Scientist: The target is a methyltransferase domain-containing protein from Synechococcus: MTYVLGTHSEELERLGRQHQIWQAEAMAAWDKAGFKSGDRLLDLGCGPGFASFDLAKRVGSTGQVLGIDQSPSYITYLNKQAAELQLPQLKA

The starting nanobody, numbered sequentially, is: QVQLVESGGGLVQPRGSLRLSCAASGFTILYSPMSWYRQAPGKEREMVSTILISADITNYSDSVKGRFTISRDNAKNTVYLHMNSLKPEDTAVYYCNARLLDNDPWGQGTQVTVSS

All structures and binding outcomes here are predictions, with no affinity measurements behind them.

What does the nanobody mutation D104→L in CDR3 do?

Colleague: Predicted affinity decreases sharply. D104 forms a salt bridge with target K80, which leucine cannot replace, and the variant has no reliable pose. That charge pair probably matters.

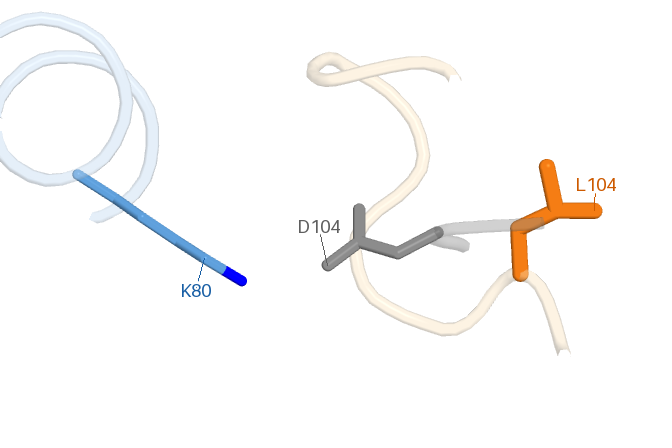
D104→L overlaid on the earlier pose near K80, with the old side chain gray, the new one orange and target residues blue. In every panel, a dashed line is a polar contact in that particular model; the discussion ignores those that don't recur across predictions.

Scientist: And Y31→E/L52→T, in CDR1 and CDR2?

Colleague: It is expected to be a much weaker binder, with no dependable placement. Y31 lies against target E13, G16, R17 and F50 and hydrogen-bonds to Q20, while L52 covers target F53 and L85. Both replacements remove nonpolar surface, so either could be responsible.

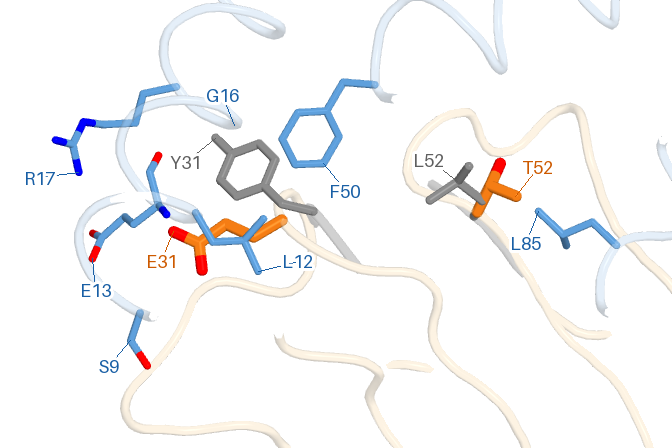
Y31→E/L52→T with target E13, G16, R17, F50 and L85.

Scientist: What about L52→R alone?

Colleague: Predicted affinity is essentially unchanged, so the starting sequence remains the working design. Arginine still touches target F53 and L85, its long aliphatic stem perhaps standing in for leucine.

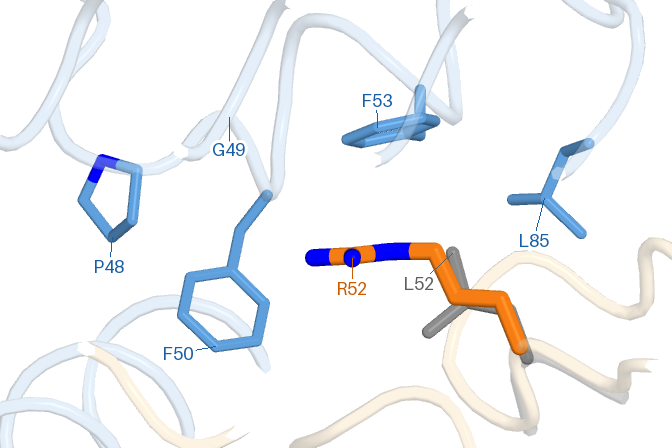
L52→R beside target F53 and L85.

Scientist: Next is S32→A/S54→M, in CDR1 and CDR2.

Colleague: This is superior by the score and becomes the working design. Residue 32 only grazes target L12 either way. Methionine keeps the backbone hydrogen bond to target Q23 and rests on Q20, where serine touches F50. Its reach may help, though the mutations are not separated.

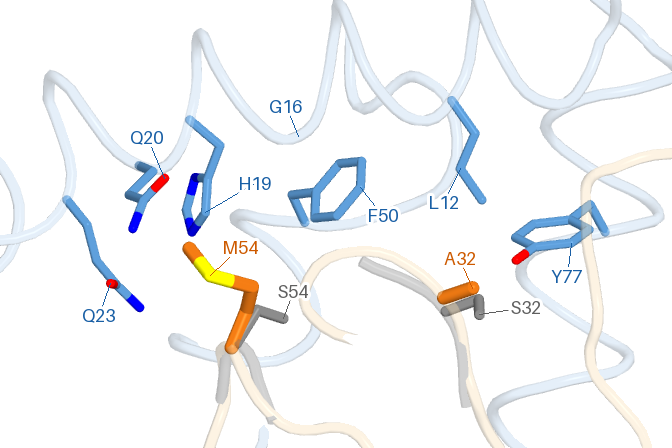
S32→A/S54→M with target L12, Q20, Q23 and F50.

Scientist: How does L30→D/M54→S/A55→V/R99→D fare, across all three loops?

Colleague: Predicted affinity decreases. In CDR3, D99 turns R99's like-charge approach to target K80 into a salt bridge, but gives up the bridge to E84 and the backbone bond to Y77. V55 adds contact with target D54, while D30 and S54 leave target Q20. No single cause stands out.

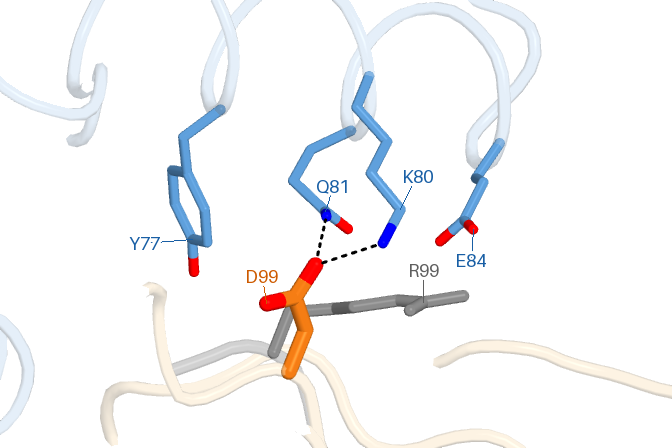
R99→D among target Y77, K80, Q81 and E84.

Scientist: And L101→M in CDR3?

Colleague: It is expected to be a stronger binder and is carried forward. Like leucine, methionine contacts target H8, Y74 and Y77, but it picks up S73 and eases away from E11 and L12. An unbranched, flexible chain may fit these rings better. Nanobody V2 also gains contacts with target Y3 and L5.

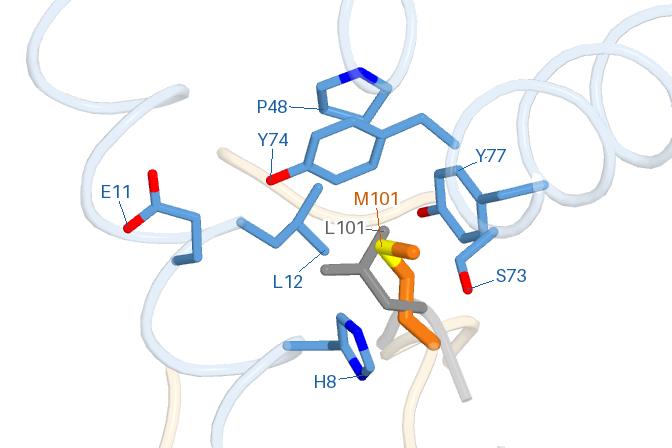
L101→M with target H8, L12, S73, Y74 and Y77.

Scientist: What happens with F27→W/P33→R in CDR1, together with A55→S/R99→Q?

Colleague: Predicted affinity increases, making this the working design. F27 merely brushes target L5, whereas the larger tryptophan spans L5, S9, L12 and E13. Proline rests on target Q81; arginine hydrogen-bonds to it and reaches E84 and L85. S55 adds a hydrogen bond to target D54. Q99 loses the salt bridge to target E84 but replaces likely repulsion from K80 with a hydrogen bond. Any of these could contribute.

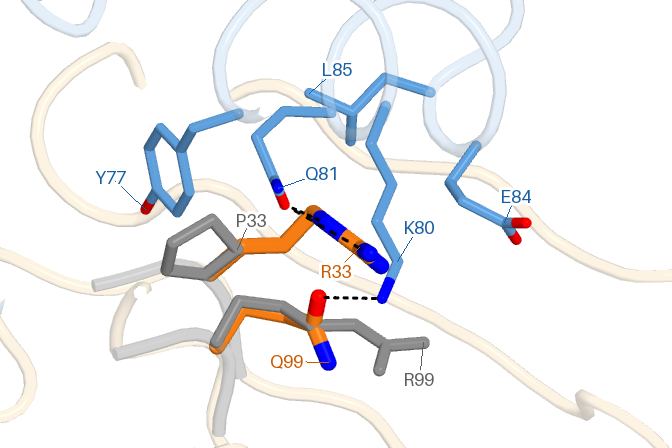
P33→R/R99→Q beside target Y77, K80, Q81, E84 and L85.

Scientist: What of G26→T in CDR1?

Colleague: It is inferior by the score. Glycine hardly meets target L5, and threonine makes no lasting contact. Nanobody V2 and W27 both lose L5, and V2 loses its backbone bond to target Y3. Glycine may allow a loop shape that seats those residues.

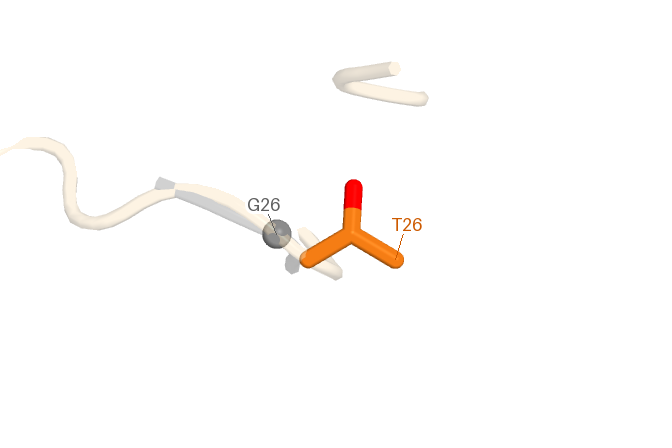
Close-up of G26→T, with no target residue near enough to draw.

Scientist: And G26→E/Y31→W?

Colleague: A weaker binder is expected. W31 adds target L12 but loses tyrosine's hydrogen bond to Q20. E26 finds no steady partner, and the same V2 and W27 contacts vanish as with threonine, again suggesting a role for glycine.

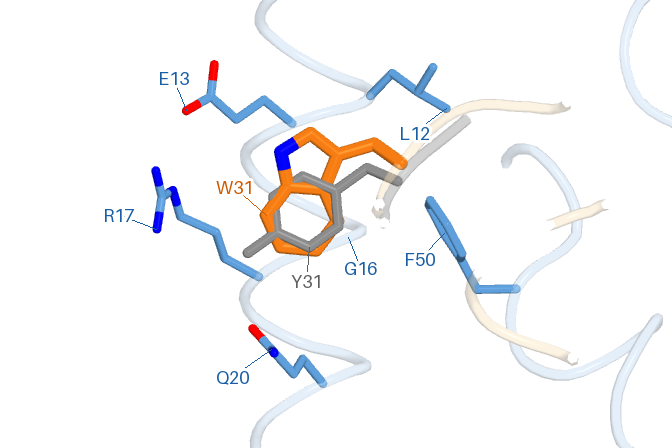
Y31→W with target L12, E13, G16, R17 and Q20.

Scientist: How about L52→V/D104→T?

Colleague: Predicted affinity falls steeply. Valine still touches target F53 and L85, but threonine forfeits the K80 salt bridge and only skims Y3. That echoes D104→L, although the shorter valine may also cost something.

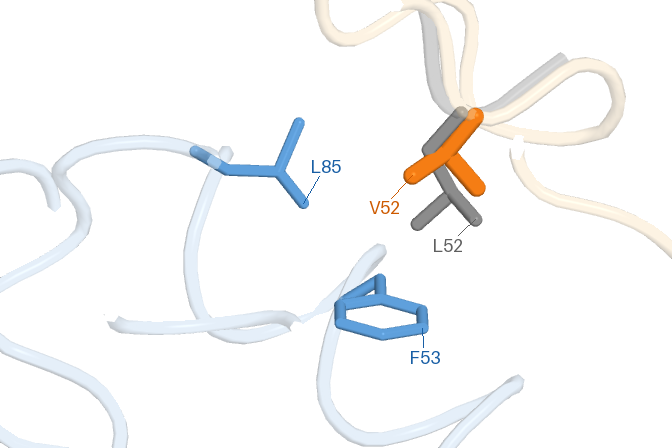
L52→V against target F53 and L85.

Scientist: The next round is L30→Y/Y31→H/S55→E, plus P105→D in CDR3.

Colleague: By the score, it is far inferior. Y30 keeps contact with target Q20, but H31 loses it. E55 replaces serine's hydrogen bond to target D54 with a nearby like charge, and D105 gives up proline's contact with target Y3. The penalty may be shared.

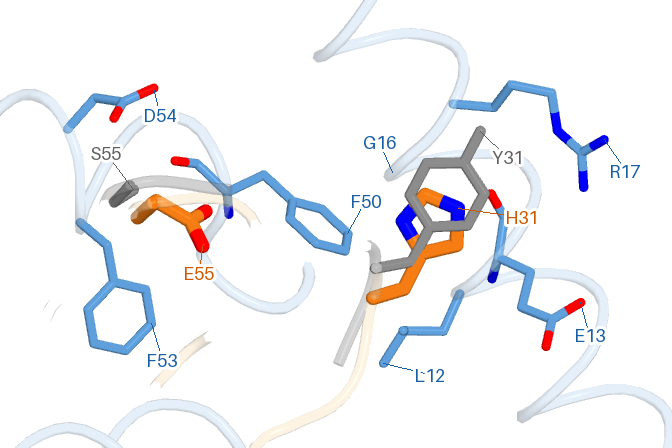
Y31→H/S55→E near target E13, R17, F53 and D54.

Scientist: What about Y31→R/D102→Y/P105→N, with N59→D in CDR2?

Colleague: Expected binding is far weaker, and no trustworthy pose emerges. In the working design, D102 hydrogen-bonds to the target backbone from G6 to S9, a job suited to a compact carboxylate and probably not to tyrosine. N59 bonds to the backbone of target E84, where aspartate would lack a donor. Y31 and P105 change too, so the cause is unresolved.

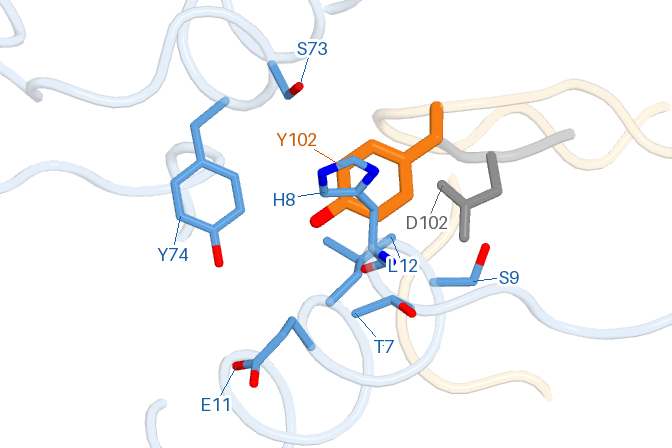
D102→Y overlaid on the earlier pose near target T7, H8 and S9.

Scientist: And R33→P/M54→S/S55→A/M101→L, restoring those starting residues?

Colleague: Predicted affinity decreases greatly. P33 loses the hydrogen bond to target Q81, A55 the one to D54, and L101 the contact with S73. In the working design, M54 spreads over target G16, H19, Q20, Q23 and F50, whereas serine keeps only the backbone bond to Q23.

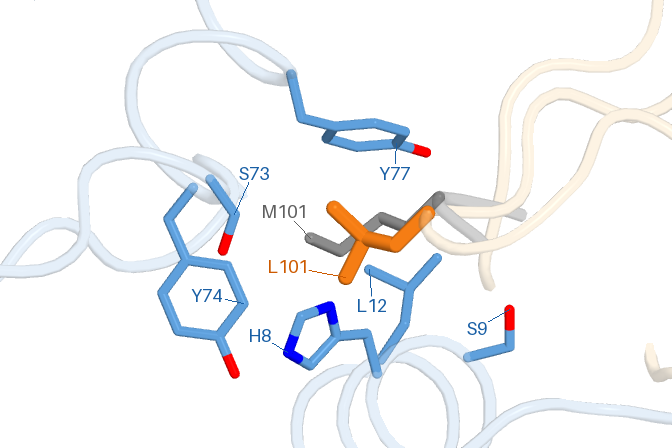
M101→L with target H8, L12, S73, Y74 and Y77.

Scientist: What does T50→G/I57→Y do in CDR2?

Colleague: That variant is far inferior by the score. T50 lightly touches target E84 and L85, and glycine loses this. Y57 gives up isoleucine's contact with target L85 but adds hydrogen bonds to the F53 and K57 backbone. Poorer coverage of L85 might matter, though the contacts hardly explain so large a drop.

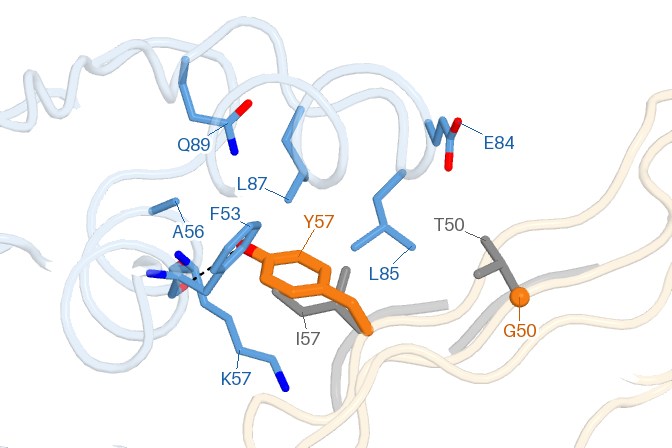
T50→G/I57→Y with target F53, K57, E84, L85 and L87.

Scientist: And T50→K alone?

Colleague: It is expected to be a much weaker binder, despite a new salt bridge to target E84. Nanobody N59 loses its backbone bond to that residue, and W27 loses target S9. Lysine may disturb its neighbors; with the glycine variant, this hints that threonine's size suits the spot.

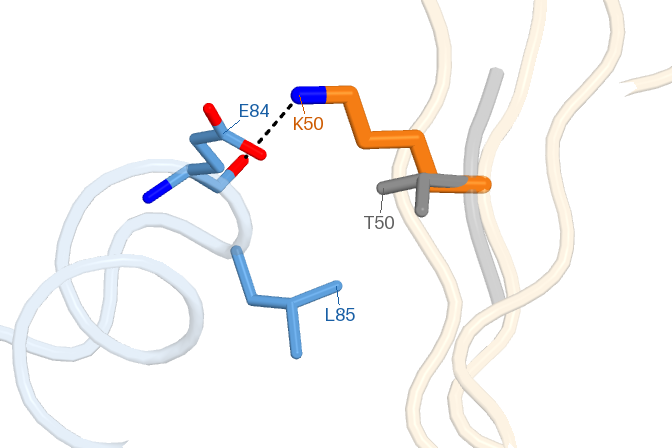
T50→K beside target E84 and L85.

Scientist: How does Y31→K/S55→V/N59→D/P105→I turn out?

Colleague: Predicted affinity plunges, and the nanobody cannot be placed with confidence. The mutations remove Y31's ring and the side chains that hydrogen-bond to target Q20, D54 and the E84 backbone, along with the proline against Y3. Their separate effects are unknown.

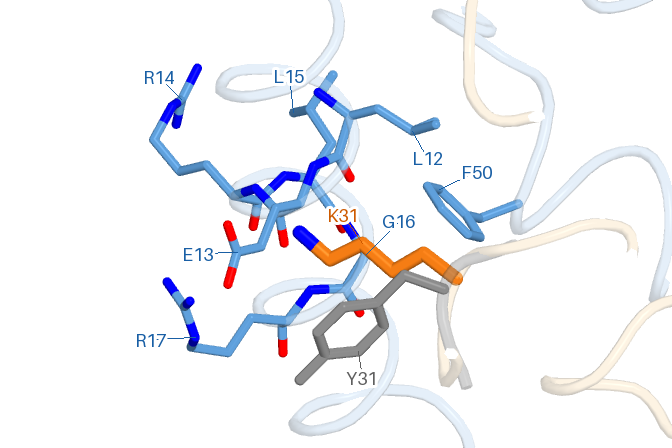
Y31→K overlaid on the earlier pose near target E13, G16 and R17.

Scientist: And M54→S/M101→L?

Colleague: It is markedly inferior by the score. Among the target contacts at position 54, only F50 survives, and L101 again misses S73. Even with R33 and S55 retained, the design appears to depend on one or both methionines.

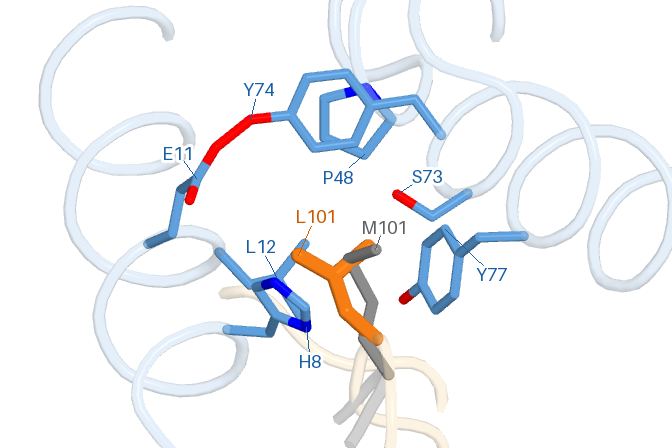
M101→L among target H8, L12, S73, Y74 and Y77.

Scientist: Which design comes out best overall?

Colleague: The working design from round seven, carrying F27→W/S32→A/P33→R/S54→M/A55→S/R99→Q/L101→M. It is predicted to bind far more strongly than the start, with a confidently modelled interface: QVQLVESGGGLVQPRGSLRLSCAASGWTILYARMSWYRQAPGKEREMVSTILIMSDITNYSDSVKGRFTISRDNAKNTVYLHMNSLKPEDTAVYYCNAQLMDNDPWGQGTQVTVSS

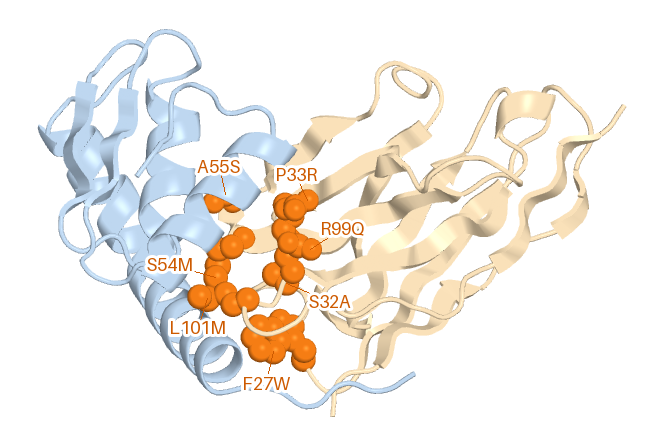
The whole final complex, with the target pale blue, the nanobody pale orange and side chains that differ from the start as orange spheres.

Scientist: So what does this target want from a binder?

Colleague: The predictions favor flexible, nonpolar side chains against its helices: M101 by target Y74 and Y77, and probably M54 by H19 and Q20. Single mutations also support aspartate at 104 facing target K80, glycine at 26 and threonine at 50. Position 52 accepts leucine or arginine over target F53 and L85.

Less directly, they favor aromatic W27 and Y31 along the target's L12 to Q20 stretch, I57 near its L85, P105 on its Y3, and hydrogen bonding from nanobody R33, S55, N59, Q99 and D102. They argue against removing the charge at 104, replacing Y31 with a charged residue, or placing an acid beside target D54. As K50 shows, an extra salt bridge need not raise predicted affinity when other contacts are lost.